# Designing a minibinder for thioredoxin

The target is thioredoxin: MSKQIINATKENFETILNETEGLVLVDFWAEWCGPCKIIAPILEQAAEEGKVQVVKVDVDTEQEIAAKFGIRGIPTLMLFKKGIKVGTKIGALSKSNLDDFISENS

The starting binder is an 88-residue miniprotein: PLRYIIEKEDGFYFLEKLDDDDDDDDDDDRDMLFLYFFDGVAYVQLRVRGRKFSSSPENMSEEDAIERVIKILRDILGDDLEIIIEED

Predicted complex (target, then binder):
């Protein structure tokens, strides 16, 4: 029942958003970002639970995607439903914060 | 002269470059500053002109953290640039 985390690129990001059934949780991150590493296991847990398709976008390698969505800070989580953004959460968070974010925007 | 501002929005601080539409430098290179505070701990993520910094949690006042960020930005961007703090 788990969903494998996808590392998106400019070549597949729009397809993933538009063709995934259900919720897509996008994590904008970078290797140098300490708080981004803190939430990584929380995202792995969410993916294992299967409630969302987790998609990671590295803002260093995928700067065009980051610019398109106006990313001004990391980590930033965005929740998409049927290709439409339904929520944004900026900054590090706990697992319970993430669960609330998902439930409030689903 | 080029002007950079530190904009406060919803308890977060962001770097913004003041220009009309487009710098004549590049089309997708983004400088980033993300500063926020929780319970006296400053969290800083910075990528400016290729320099990258992510703070460890540090007990620091908001004013002191901003002052330190401004000093880092001046080291990167030079003395001829204006940096101002603008609140929303």

All structures and binding outcomes here are computed predictions, and none comes from an experiment.

1. If the starting binder receives F12K and D29L, is it predicted to lose grip on the target? No, its modelled grip tightens. In a binder loop, Asp29 only grazes the target's Gln63, whereas Leu29 rests against both Gln63 and Asp60. Removing a negative charge near Asp60 may help. Lys12, like Phe12, just brushes the target's Ile90, and neither substitution can be credited alone. Both are kept, and this design becomes the reference, the best so far, on which the next is built.

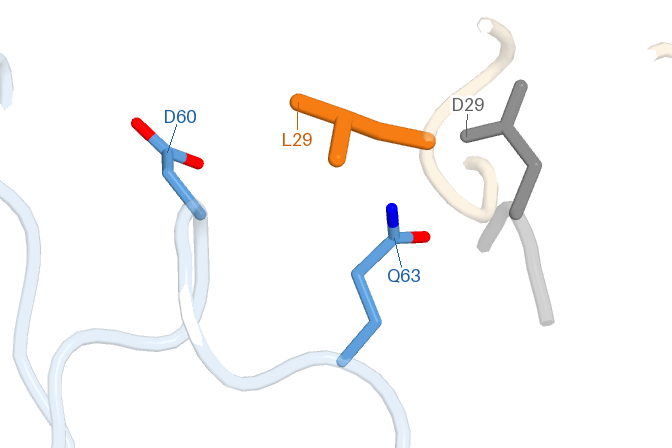
D29L beside the target's Asp60 and Gln63, with the old side chain gray, the new one orange and target residues blue. The close-ups each come from a single predicted structure, whose polar contacts are dashed; only those that persist from model to model count as bonds in the text.

2. Should the F34L design bind worse than the reference? No, it is predicted to bind better. On the binder's third strand, Phe34 covers the target's Gly73, Ile74, Ile90 and Gly91, while Leu34 keeps only Gly73 and Ile90. However, the binder's Lys12 now settles against Ile90, and its Gln45 reaches the target's Trp32. A smaller hydrophobic side chain may let the sheet seat more closely. F34L joins the reference.

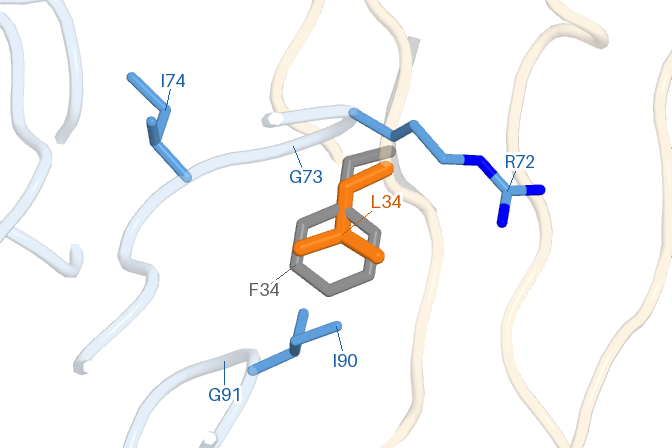
F34L with the target's Arg72, Gly73, Ile74, Ile90 and Gly91.

3. After K12I, how well does this binder bind? Far less well, by prediction. On the binder's second strand, Ile12 lies against the target's Ile90 just as Lys12 does. Elsewhere, binder Leu34 gains the target's Ile74 and binder Gln45 loses Trp32, but these small shifts do not explain so large a drop. Lys12 stays.

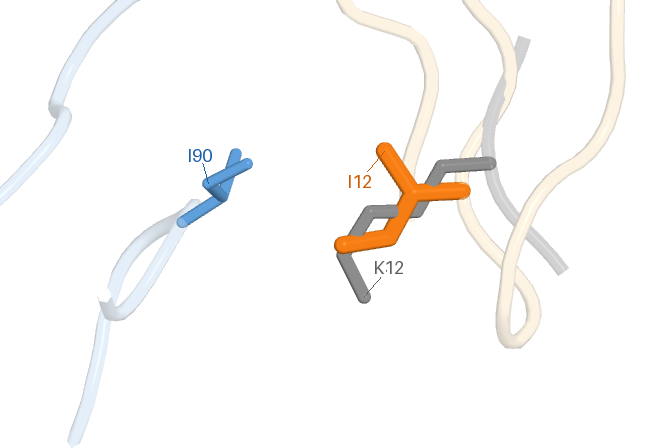
K12I next to the target's Ile90.

4. Would a design with F38I, L46H and R47I lose grip? Yes, its predicted grip loosens greatly. Arg47, on the binder's fourth strand, lies against the target's Trp32, hydrogen-bonds to the Val59 backbone and forms a salt bridge with Asp60. Isoleucine keeps only the Trp32 contact. Binder Phe38 covers the target's Ala92 and Leu93, while Ile38 merely skims Ala92, and position 46 hardly meets Trp32 either way. Losses at both 38 and 47 could contribute, and the reference stands.

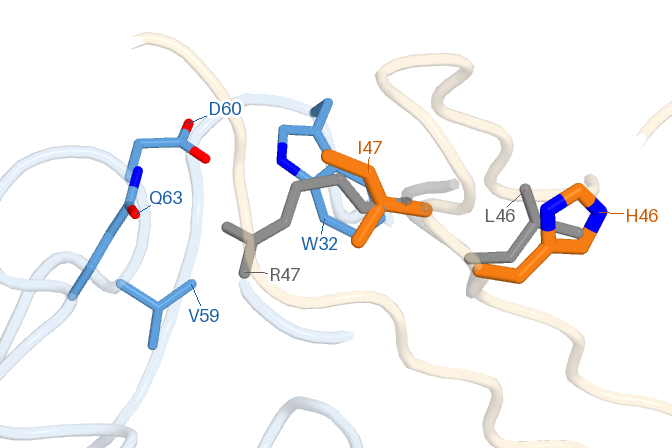
R47I and L46H near the target's Trp32, Val59, Asp60 and Gln63.

5. Is the design carrying R30D, Q45N and R47I expected to bind worse than the reference? Yes, far worse. The binder's loop residue Arg30 touches the target's Ala67 and hydrogen-bonds through backbone to Gln63, but Asp30 makes no lasting contact. Ile47 again gives up the bonds to the target's Val59 and Asp60. Binder Asn45 retains its neighbors and adds a hydrogen bond to the target's Ile74 backbone, evidently too little to compensate. R47I is a recurring suspect, though not tested alone. None of these is kept.

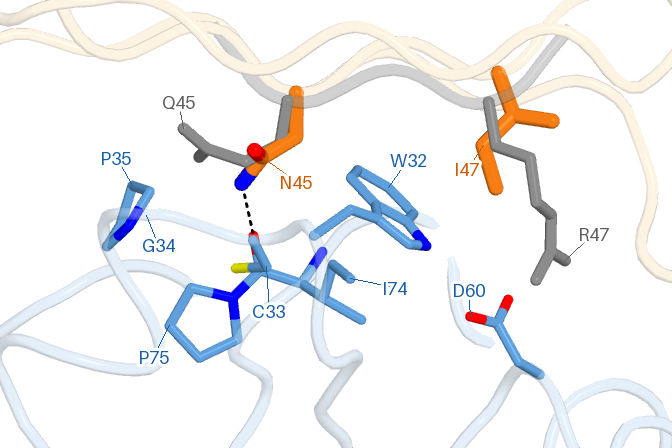
Q45N and R47I among the target's Trp32, Cys33, Pro35, Asp60 and Ile74.

6. How well does the binder bind after I5L, M32L and L34D? Far less well, in a prediction that cannot place it reliably on the target. In the reference, binder Met32 and Leu34 together cover the target's Val59, Gly73, Ile74 and Ile90, while Ile5 lies off the interface. Burying aspartate against this nonpolar patch is a plausible cause, although the other substitutions may share the blame. The reference is unchanged.

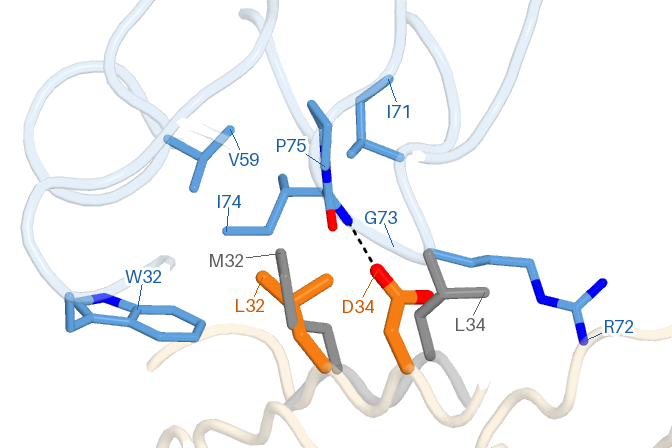
M32L and L34D with the target's Val59, Arg72, Gly73 and Ile74.

7. If S54M is made, does the binder lose grip? Yes, its predicted grip is much weaker, and the binding arrangement becomes uncertain. Ser54, on the binder's fifth strand, sits against the target's Trp32 and hydrogen-bonds to the Gly34 backbone. Methionine lacks the hydroxyl for that bond and is probably too long for the space. Ser54 is retained.

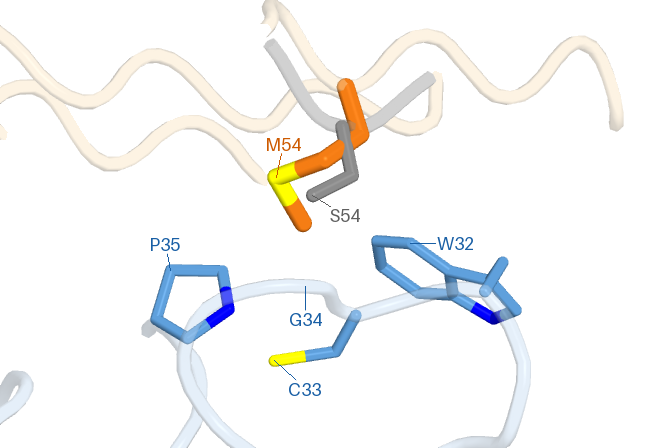
S54M beside the target's Trp32, Cys33, Gly34 and Pro35.

8. Should a design combining E9Q, R30M and L34A fall below the reference? Yes, its predicted binding is far worse, with no dependable model of the complex. Glutamine lacks the charge that pairs binder Glu9 with the target's Arg72. Methionine replaces the arginine beside the target's Gln63 and Ala67, and alanine is probably too short to fill Leu34's place against the target's Gly73 and Ile90. Their effects cannot be separated, and all three are dropped.

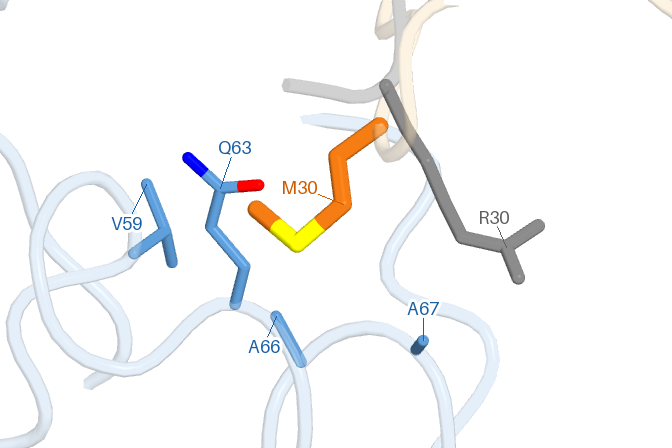
R30M near the target's Val59, Gln63, Ala66 and Ala67.

9. With Q45A, how well does the binder hold on? About as well as before, according to the model. Gln45, on the binder's fourth strand, touches the target's Trp32, Cys33 and Pro35, while alanine reaches only Cys33. Binder Met32 also moves from the target's Gly73 and Ile74 to Ile71 and Arg72. The glutamine seems dispensable despite its central location, but with no gain the reference keeps it.

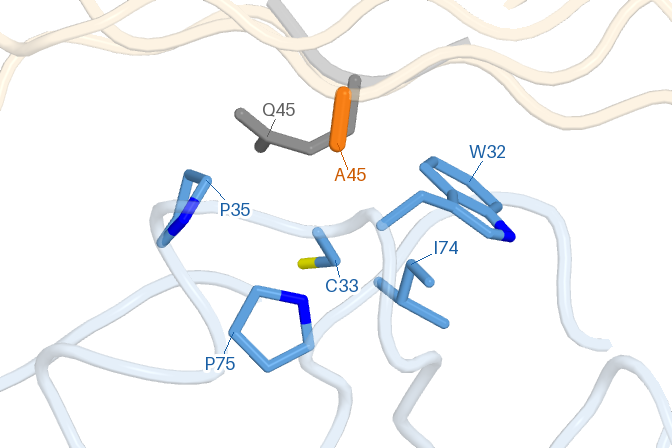
Q45A with the target's Trp32, Cys33, Pro35, Ile74 and Pro75.

10. Would Y36W cost the binder some grip? Yes, the computed grip loosens. Tyr36, on the binder's third strand, lies along the target's Gly91 and Ala92 and hydrogen-bonds to the Ala92 backbone. Tryptophan adds contact with the target's Pro35 but loses that bond, and nearby binder Phe38 comes away from Ala92 and Leu93. The larger ring seems a poor trade for a well-placed hydroxyl, so Tyr36 remains.

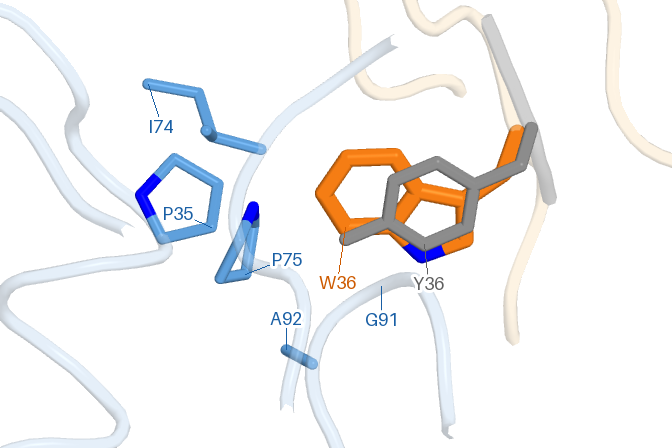
Y36W among the target's Pro35, Ile74, Pro75, Gly91 and Ala92.

11. Is a design with K12L, L29I and L46K predicted to bind worse than the reference? Yes, much worse. The binder shifts on the target, with Leu12 leaving the target's Ile90 and Ile29 leaving Asp60 and Gln63. Binder Lys46 gains contact with the target's Trp32 and a salt bridge to Asp60, but binder Arg30 and Met32 both lose contacts. The new charge pair may favor a position that suits the rest of the interface poorly, and design 3 also casts suspicion on replacing Lys12. Nothing is carried forward.

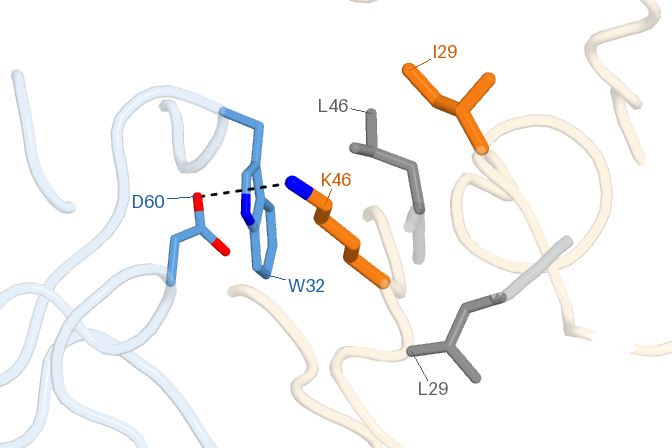
L29I and L46K with the target's Trp32 and Asp60, the old binder laid onto the new pose.

12. After K17I, L33D and S54W, how well does the binder bind? Far less well in the prediction, which finds no convincing placement. In the reference, binder Lys17 has no regular target partner and Leu33 only grazes the target's Arg72. Tryptophan at 54, like methionine, removes the hydroxyl that bonds to the target's Gly34 and probably crowds Trp32. Aspartate at 33 might also unsettle the binder's third strand. The reference stays.

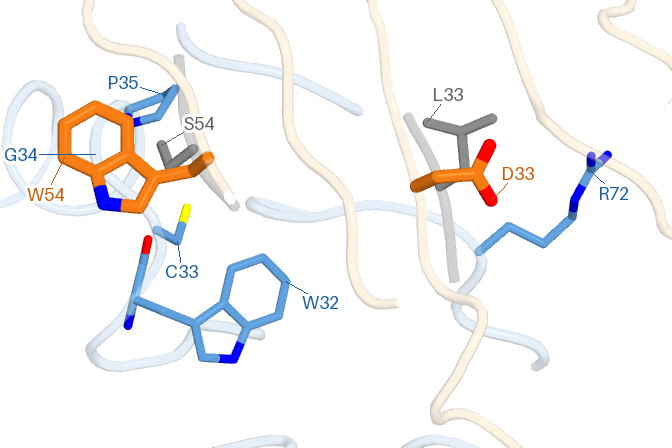
S54W and L33D with the target's Trp32, Gly34, Pro35 and Arg72.

13. If K52L is made, does the grip weaken? Yes, the predicted grip weakens sharply, and the binder's position is left in doubt. Lys52, on the binder's fifth strand, lies against the target's Trp32. Its salt bridge to Asp60, seen in the starting design, is absent in the reference, so contacts alone do not fully explain the drop. A long, positive side chain may still suit this acidic neighborhood better than leucine. Lys52 is kept.

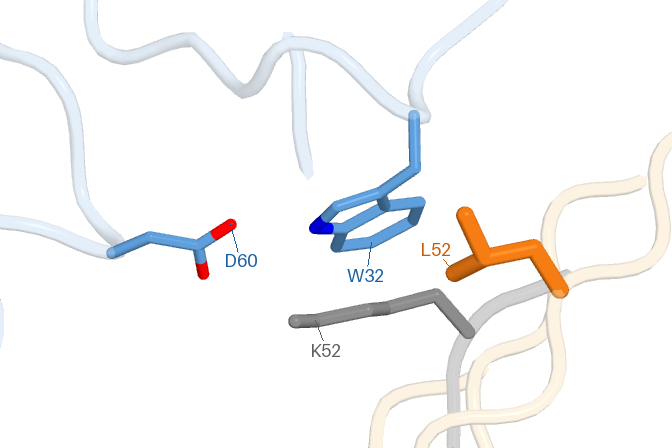
K52L near the target's Trp32 and Asp60.

14. Should the R30W design bind worse than the reference? Yes, it is predicted to be worse. Binder Trp30 trades arginine's contacts with the target's Gln63 and Ala67 for Val59, Ala66 and Ile71, including a hydrogen bond to the Ile71 backbone. Meanwhile, binder Leu29 loses the target's Asp60, Met32 loses Val59, and Arg47 loses its hydrogen bond to Val59. The ring seems to gain contacts at its neighbors' expense, and Arg30 stays.

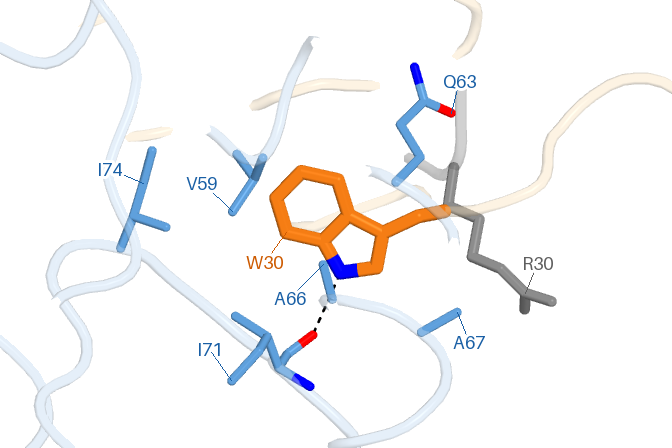
R30W among the target's Val59, Gln63, Ala66, Ala67 and Ile71.

15. How well does the binder bind with E9Q, M32I and L33I? Far less well, by prediction, with no trustworthy arrangement on the target. Binder Gln9 again lacks the charge for the salt bridge to the target's Arg72. Branched isoleucine may not reach the target's Val59, Gly73 and Ile74 as flexible Met32 does, while binder Leu33 has little contact to lose. No single cause is established, and none is adopted.

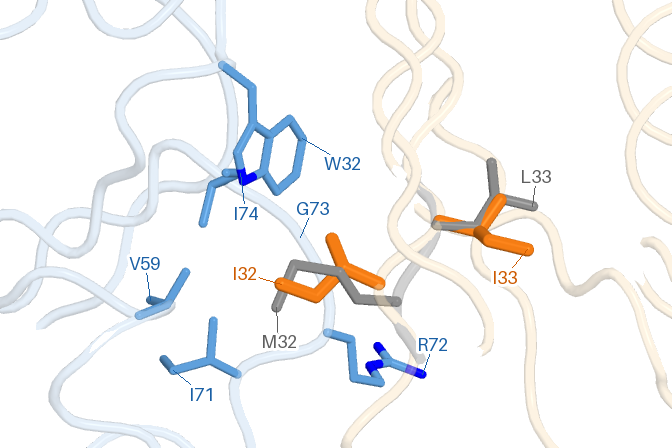
M32I and L33I with the target's Val59, Arg72, Gly73 and Ile74.

16. Would D23E, Y43M and S55A together loosen the binder's grip? No, the predicted grip tightens. Binder positions 23, in a loop, and 55, on the fifth strand, make no lasting target contact before or after. On the fourth strand, Met43 only brushes the target's Pro35, which Tyr43 rests against. Binder Glu16 gains a salt bridge to the target's Arg72, while Met32 loses Val59. These contacts do not clearly explain the gain or single out a substitution. All three enter the new reference.

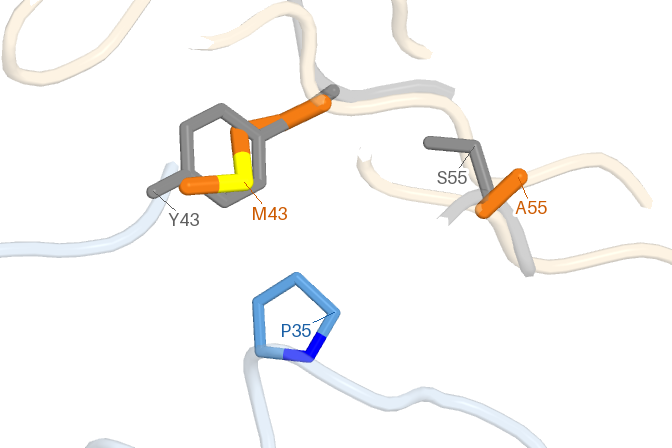
Y43M and S55A with the target's Pro35.

17. Is the L29R design expected to bind worse than the reference? No, about the same. Binder Arg29 gives up leucine's contacts with the target's Asp60 and Gln63 and only skims Ala67. Its neighbor Arg30 gains a hydrogen bond to Gln63, which may offset the loss. The reference keeps Leu29.

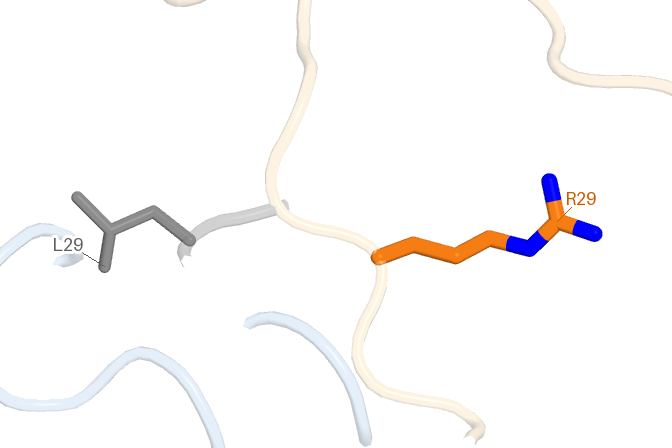
L29R, with the old binder laid onto the new pose and no target residue close enough to be drawn.

18. After I5K, how well does this binder bind? Its predicted binding is about as good as before. Position 5, on the binder's first strand, stays off the interface with either side chain. The salt bridge from binder Glu16 to the target's Arg72 disappears at no evident cost, suggesting that it matters little. Ile5 remains.

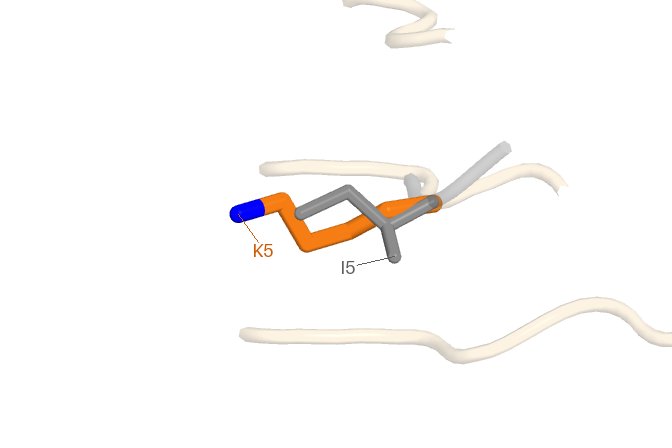
I5K, with no target residue near enough to be drawn.

19. If L29I is made alone, does the binder lose grip? No, its modelled grip stays about the same. Binder Ile29 loses the target's Asp60 and only grazes Gln63, so leucine's contacts again appear dispensable. This points toward K12L or L46K as the trouble in design 11, though that design had a different reference. Leu29 is retained.

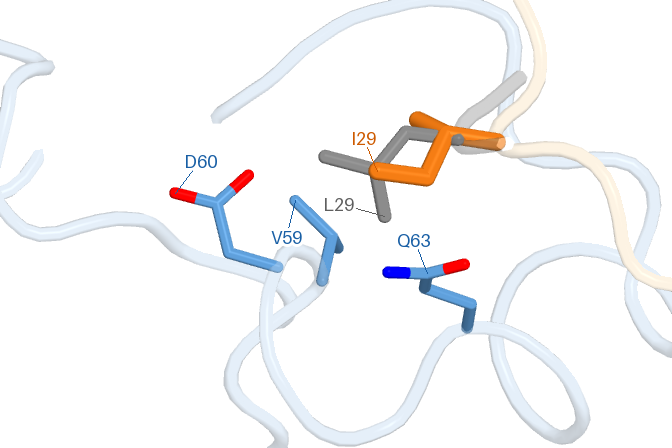
L29I near the target's Val59, Asp60 and Gln63.

The best design overall is design 16, which carries F12K, D23E, D29L, F34L, Y43M and S55A. It is predicted to bind far better than the starting binder, and its interface is modelled with confidence.

Its sequence is: PLRYIIEKEDGKYFLEKLDDDDEDDDDDLRDMLLLYFFDGVAMVQLRVRGRKFSASPENMSEEDAIERVIKILRDILGDDLEIIIEED

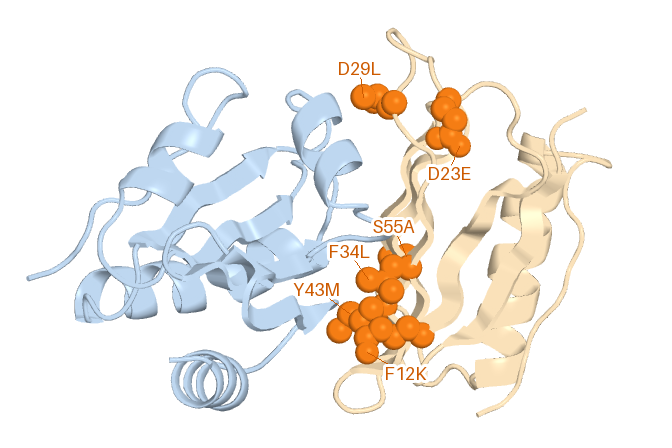
The final complex, with the target pale blue, the binder pale orange and the side chains that differ from the start as orange spheres.

For thioredoxin, the predictions favor a binder sheet that surrounds the target's Trp32 with polar side chains. Binder position 54 calls for a small hydrogen-bond donor, serine, facing the target's Gly34. Positions 47 and 52 suit long, positive side chains that lie against Trp32 and pair with Asp60, although the case for Arg47 rests on combined substitutions.

Across the target's Gly73, Ile74 and Ile90, the predictions favor moderately sized hydrophobic side chains, with binder Leu34 beside Met32, and Lys12 at the edge. Binder Tyr36 supplies a hydrogen bond to the target's Ala92 backbone, and Phe38 covers Ala92 and Leu93. Binder Glu9, paired with the target's Arg72, and Arg30, beside Ala67, also look worth keeping. As with Met32 and Phe38, Glu9 is only ever changed alongside other residues, so its role is less certain.

Binder positions 5, 29 and 45 tolerate the single substitutions tried. The predictions argue against bulk at 54, tryptophan at 30 or 36, aliphatic replacements for Lys12 or Lys52 and, more tentatively, a charged or very small residue at 34. They favor side chains that fit without displacing their neighbors over those that simply touch more of the target.